A protein surface that mixes carboxylates and amides with exposed hydrophobic side chains poses two problems at once. A binder must cover the nonpolar groups, and it must replace the hydrogen bonds to water lost by any polar group it buries. Here that surface was formed by the helices and loops of a CRM domain-containing protein from Gammaproteobacteria, and the binder was a 123-residue nanobody.

Target sequence: MELNEAQRKRLRGRAHDLHPVVMIGQHGLKPTVLEEISSALDHHQLIKIKLNVGDRDLRDEMIEQVTQYSQSQLIQRIGNVAVLYRRNPDRPDILKEAI

Starting nanobody: EVQLVESGGGLVKPGGSLRLSCAASGFTASLATRAWFRQAPGKEREFVSAIHFTGRTLYARSVKGRFTISRDNAKNSLYLQMNSLRAEDTAVYYCAATYRISYDYTEDDMDYWGQGTLVTVSS

Predicted starting complex, target first:
Amino acid sequence: MELNEAQRKRLRGRAHDLHPVVMIGQHGLKPTVLEEISSALDHHQLIKIKLNVGDRDLRDEMIEQVTQYSQSQLIQRIGNVAVLYRRNPDRPDILKEAI
Amino acid sequence: EVQLVESGGGLVKPGGSLRLSCAASGFTASLATRAWFRQAPGKEREFVSAIHFTGRTLYARSVKGRFTISRDNAKNSLYLQMNSLRAEDTAVYYCAATYRISYDYTEDDMDYWGQGTLVTVSS
Repeated sequence: MELNEAQRKRLRGRAHDLHPVVMIGQHGLKPTVLEEISSALDHHQLIKIKLNVGDRDLRDEMIEQVTQYSQSQLIQRIGNVAVLYRRNPDRPDILKEAI
Repeated sequence: EVQLVESGGGLVKPGGSLRLSCAASGFTASLATRAWFRQAPGKEREFVSAIHFTGRTLYARSVKGRFTISRDNAKNSLYLQMNSLRAEDTAVYYCAATYRISYDYTEDDMDYWGQGTLVTVSS
């Protein structure tokens, strides 16, 4: 699913007060971590994850792999936090919800 | 289930070359650090080389400059090119893998192991 710039801006605004729901550290991108992320996206559609690894290039690569495997889109990246979006058609559309 | 299967071992003369392969199945190898370890008779298993999922490589001092680790993520394959082989390189070579992220890898860091392939360097 492709988001336009107005949709991305709206999602960034909605993400501002979110807290990270999944933390990735030395355990890496184990299948259980990827499943946890996918489950969180199913429930919330917009989530923050925290990457507790010190290397920025490693964090960037991890984010790329996560978005590819979860079929999500990167909305924003701030330090070691990434904001991910994946529409769940079985849930209300958060892009239509009042803030 | 995860499987790692090594191949390419054999008998080679000192100064010769061998290329080891490790085929992976049952997991996404491109997300893992993959490594080679070896065990000579009567010795503890020791680290040889690793390639991080980012492509960064590590080598034991005893093999640096002679061995080259590489991968083919499309085939879930790991390779070890061994050049300028010496008698002390004689060992069973093991493929190993982990999703764990570290700057130094020991055998205790590895989640998965192959059965090994024998390399004999002898006149």

Every structure and every effect on binding came from a computational model's assessment of the interface, and none was measured. Residues are numbered sequentially along each chain, without an antibody scheme, and belong to the nanobody unless marked as the target's. Each design was made from the best one so far, called the reference, and compared with it.

For the first design, with H52->G, T54->S and L58->F in CDR2 and I101->L in CDR3, binding was expected to be weaker than the starting nanobody's. Neither molecule could be placed reliably on the target, so no contact explained the difference.

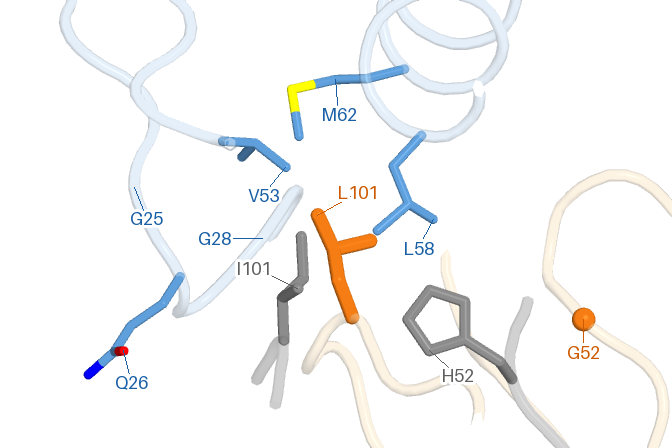
I101->L and H52->G near target Q26, L58 and M62, with old side chains gray, new ones orange and target residues blue. Here and below, any dashes link polar atoms that lie close in one sampled model; the text goes by what most predictions agree on, which may be fewer bonds.

The design with R34->K in CDR1 and R100->I, I101->L and D104->S in CDR3 was predicted to bind worse. It removed two charges from CDR3, but its orientation on the target remained uncertain.

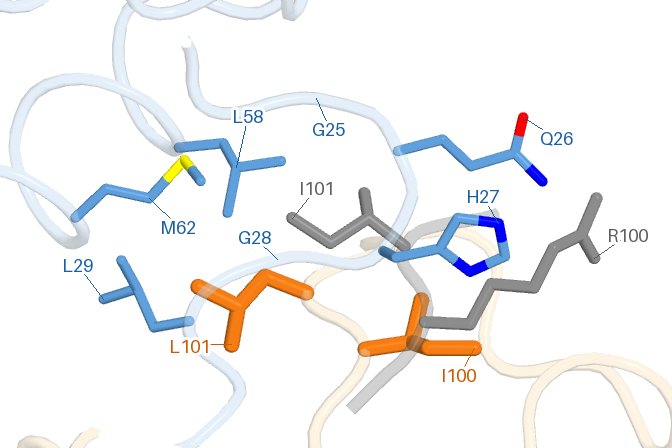
I101->L and R100->I near target Q26, H27, L29, L58 and M62.

Relative to the reference, T57->A in CDR2 with I101->L made the modelled interaction weaker. Again there was no dependable geometry to interpret.

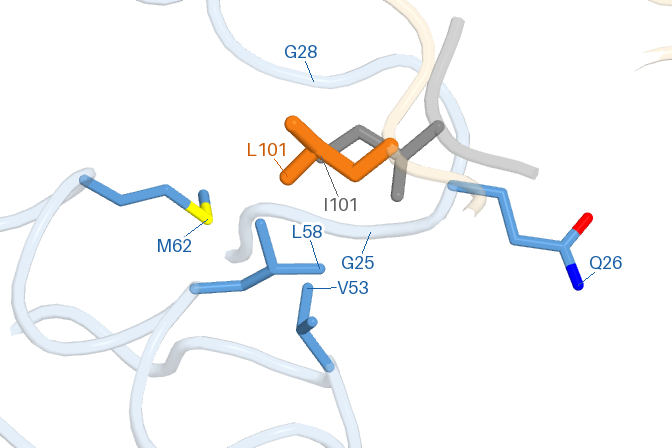
I101->L near target Q26, V53, L58 and M62.

S30->T in CDR1 with F53->W in CDR2 was predicted to be detrimental to binding. Both side chains grew without a settled binding mode emerging, and the starting nanobody remained the reference.

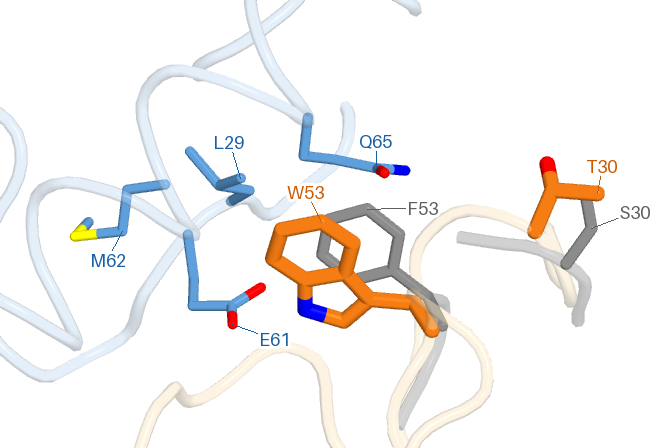
F53->W and S30->T near target L29, E61, M62 and Q65, with the old binder laid onto the new pose.

Under T28->G in CDR1, together with H52->T, T54->S and I101->L, predicted affinity went up. A defined interface appeared around target E61, a helix residue. T52 and S54 both hydrogen-bonded to it, S54 also lay against it, and L101 nestled against target E61 and M62. G28 had no consistent partner.

Small hydroxyl side chains suit a glutamate because they can donate hydrogen bonds to its carboxylate, while a leucine can cover its aliphatic stem. T54->S and I101->L had already appeared in losing designs, so the gain may have depended on H52->T, on T28->G or on the combination. All four mutations were carried forward.

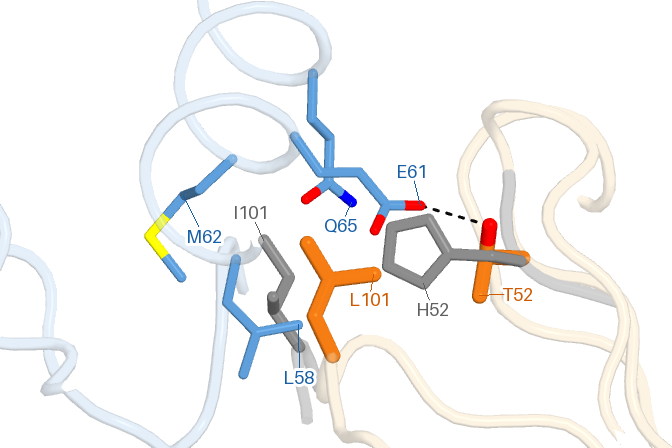
I101->L and H52->T near target L58, E61, M62 and Q65, with the old binder laid onto the new pose.

Following R56->H in CDR2 and Y99->F in CDR3, computed binding was sharply reduced. In the reference, R56 formed a salt bridge with target E61, and Y99 rested on target P31. The variant had no reliable placement. Histidine is shorter than arginine and mostly neutral, so a lost charge pair was a plausible cause, although the missing tyrosine hydroxyl could also have mattered.

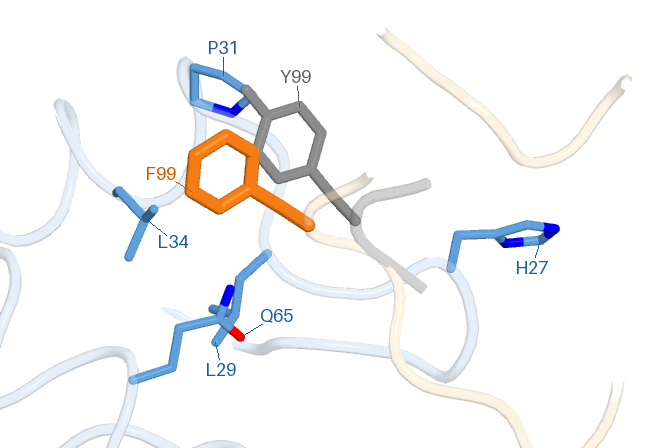
Y99->F near target H27, L29, P31, L34 and Q65.

For the design with L31->T in CDR1 and R56->S, binding was expected to be far weaker than the reference's. L31 had leaned on target Y69 and made a backbone hydrogen bond to target Q65, and the defined pose again disappeared. Threonine offers less nonpolar surface than leucine, and serine cannot form a salt bridge, so either mutation could have been responsible.

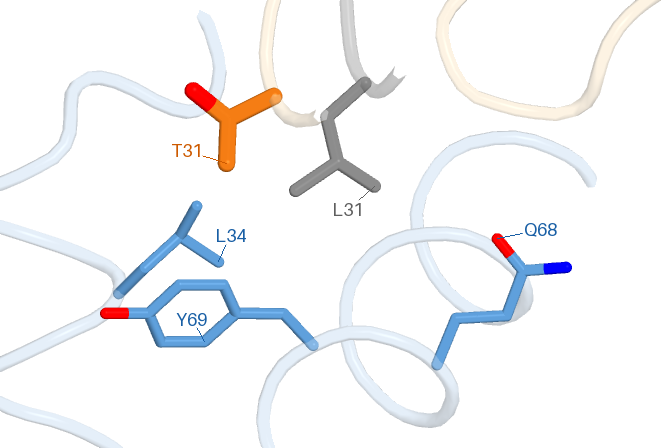
L31->T near target L34, Q68 and Y69.

The design with R34->M and D104->S was predicted to bind better. Neither position touched the target consistently before or after, but L31 gained packing against target Q68, and L101 against target Q65. Removing the two charges may have changed how the loops sat. Both mutations entered the reference.

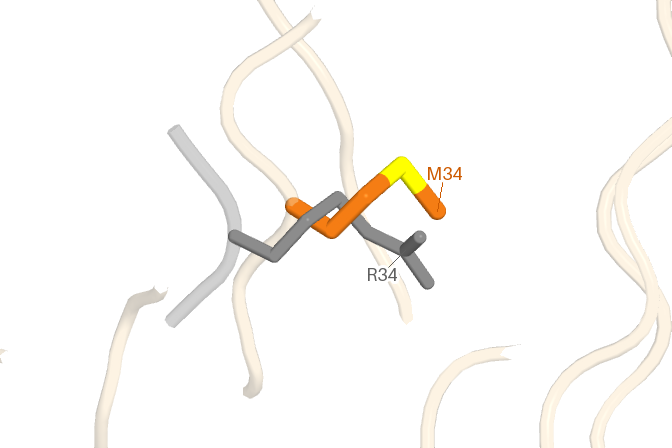
R34->M, with no target residue close enough to be drawn.

Relative to that reference, T52->S with the CDR3 mutations R100->Y, S102->F and D109->T made the modelled interaction much weaker. T52 had hydrogen-bonded to target E61, while R100 had bonded to the backbone of target Q26 and H27 and lain against the latter. S102 had only grazed target L58, and D109 had no regular partner. The variant could not be positioned with confidence. Two new aromatic rings might have crowded CDR3, but the four effects could not be separated.

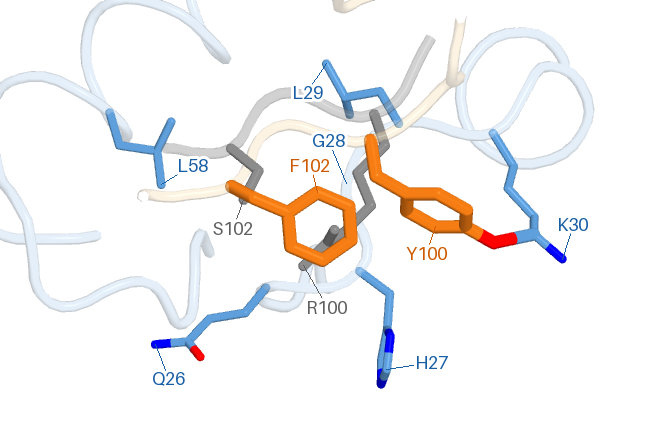
R100->Y and S102->F near target Q26, H27, L29 and L58.

T52->N with R100->N was predicted to be detrimental to binding. N52 kept a hydrogen bond to target E61, but the nearby S54 lost its packing on that glutamate. N100 gave up the arginine's hydrogen bonds and merely brushed target H27, G28, L29 and M62. Either loss could have contributed, and neither mutation was kept.

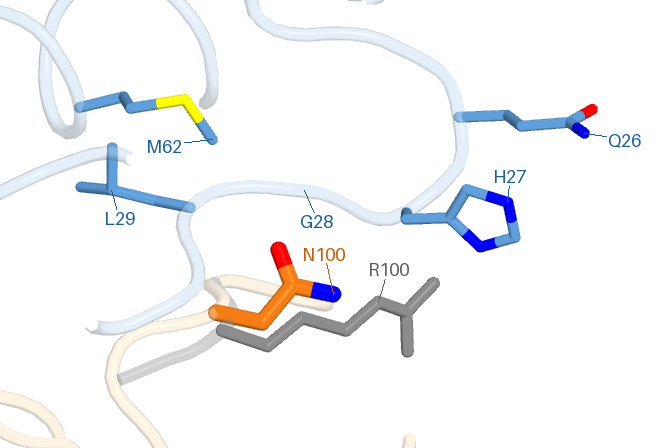
R100->N near target Q26, H27, G28, L29 and M62.

Under A32->M in CDR1 and T57->A, predicted affinity rose. Neither position engaged the target in either form, although F27 gained packing against target Y69, which suggested an indirect effect. T57->A had earlier been part of a losing design, a reminder that a group's outcome says little about each member. Both mutations were carried forward.

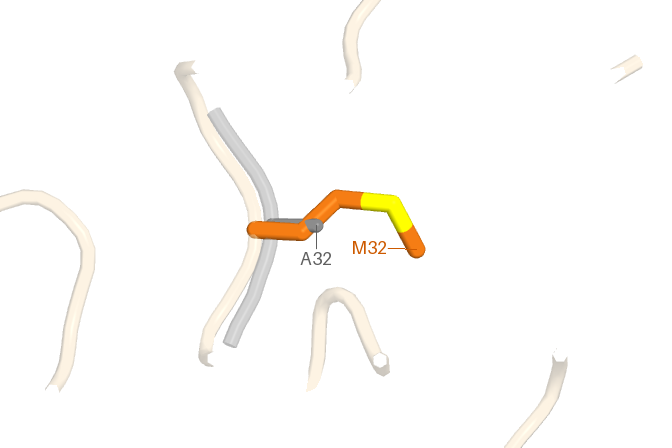
A32->M, with no target residue close enough to be drawn.

Following R100->N alone, computed binding was essentially unaltered. In this reference, R100 only lay against target H27. The asparagine instead sat on target G28 and made two hydrogen bonds to the backbone of target L29, one through its own backbone. The exchange appeared even, and R100 stayed. This pointed to T52->N as the costlier half of the earlier pair, though the background had since changed.

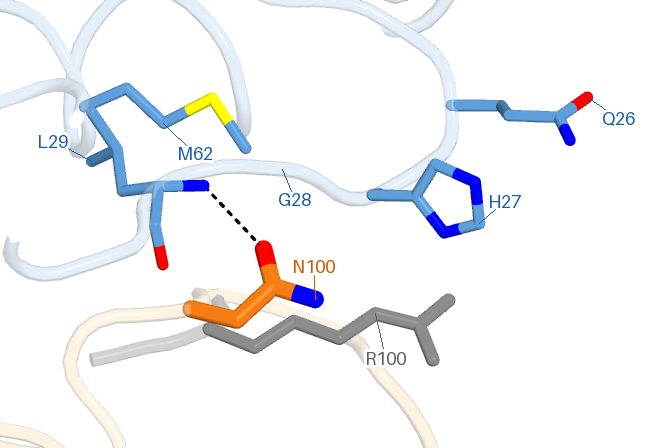
R100->N beside target Q26, H27, G28, L29 and M62.

For the L58->N design, binding was expected to be stronger than the reference's. Neither side chain at this CDR2 position made a lasting contact with the target, so the contacts did not explain the gain. N58 joined the reference.

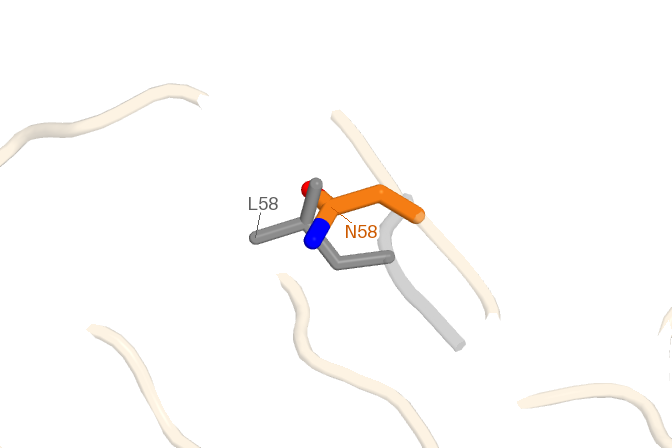
L58->N, with no target residue close enough to be drawn.

The design with G28->R, A57->T, R100->K and L101->I was predicted to bind worse. Where G28 had skimmed target P31, R28 lay against target Y69 and hydrogen-bonded to its backbone. Position 57 stayed out of contact, and K100, like the arginine in this reference, only grazed the target. I101 kept the leucine's contacts and added target Q65, while D111 gained a salt bridge with target K30. These added contacts left the decline unexplained, and the reference stood.

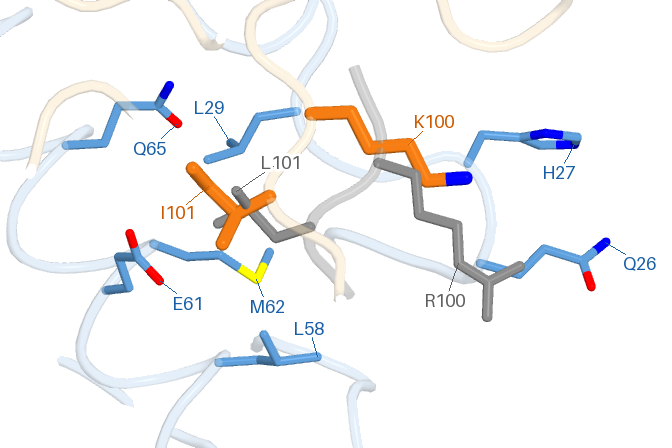
L101->I and R100->K near target Q26, H27, E61, M62 and Q65.

Relative to the reference, S30->M, L31->N, F53->Q and Y99->F made the modelled interaction far weaker. M30 lost the backbone hydrogen bond from S30 to target Y69. L31 had contacted target P31, L34, Q65 and Y69, whereas N31 kept only target L34. F53 had covered target E61, E64 and Q65, whereas Q53 kept only the last and hydrogen-bonded to target Q68. F99 preserved the packing on target L29, K30 and P31 and added a backbone hydrogen bond with target L29. The likeliest cost was therefore the exchange of nonpolar side chains for amides at 31 and 53, though neither was tested alone.

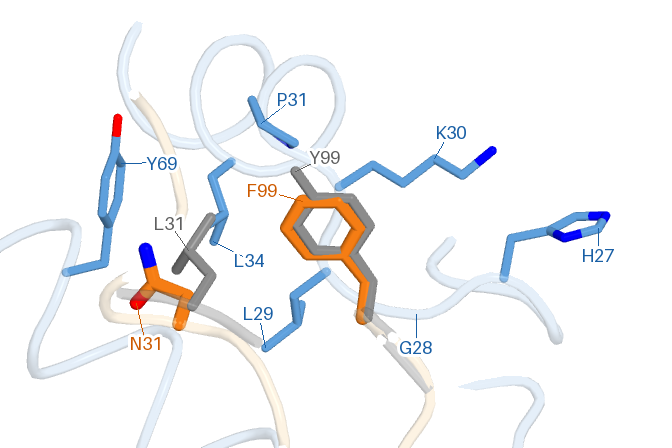
Y99->F and L31->N near target L29, K30, P31, L34 and Y69.

R56->K with Y103->P in CDR3 was predicted to be strongly detrimental. Despite its charge, K56 did not keep the salt bridge to target E61. Y103 had hydrogen-bonded to target D55 and covered target D55 and L58, and proline did neither. L31 also lost its bond to target Q65, and F53 its contact with target E64. Lysine may have lacked arginine's reach, or proline may have distorted CDR3.

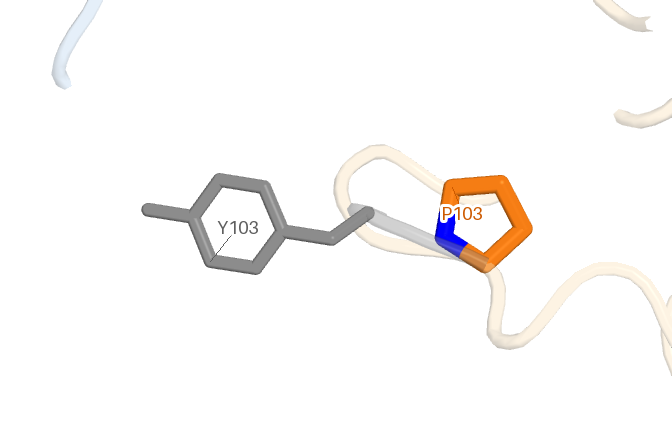
Y103->P, with the old binder laid onto the new pose and no target residue close enough to be drawn.

The best design overall thus carried T28->G, A32->M, R34->M, H52->T, T54->S, T57->A, L58->N, I101->L and D104->S. It had a confidently modelled interface and was predicted to bind far better than the start.

Final nanobody: EVQLVESGGGLVKPGGSLRLSCAASGFGASLMTMAWFRQAPGKEREFVSAITFSGRANYARSVKGRFTISRDNAKNSLYLQMNSLRAEDTAVYYCAATYRLSYSYTEDDMDYWGQGTLVTVSS

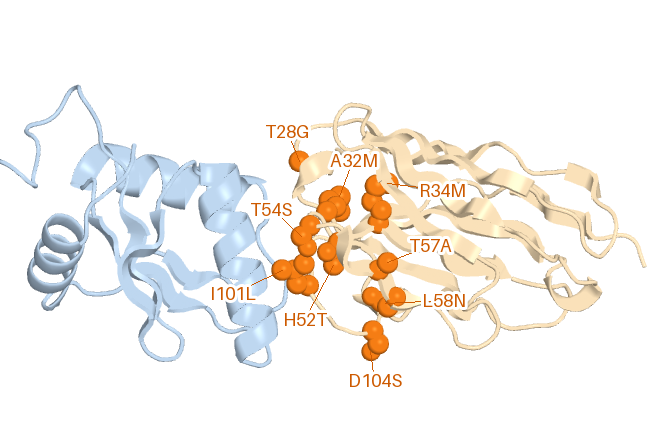
The final complex, with the target pale blue, the binder pale orange and side chains that differ from the start as orange spheres.

The predictions favored a binder that surrounded target E61, with small hydroxyl donors at 52 and 54, arginine at 56, and phenylalanine at 53 and leucine at 101 against the same helix. Around target P31 they favored the nonpolar surfaces of F27, L31 and Y99, supported by backbone hydrogen bonds from S30 and L31 to target Y69 and Q65. Tyrosine at 103 offered both a hydrogen bond and a ring to the patch at target D55 and L58. Position 100 accepted arginine or asparagine, and some gains came from positions outside the interface.

The predictions disfavored designs that replaced R56, put polar side chains at 31 or 53, placed aromatics at 100 and 102, or gave up the tyrosine at 99 or 103. Each of these warnings was inferred from mutations made in groups.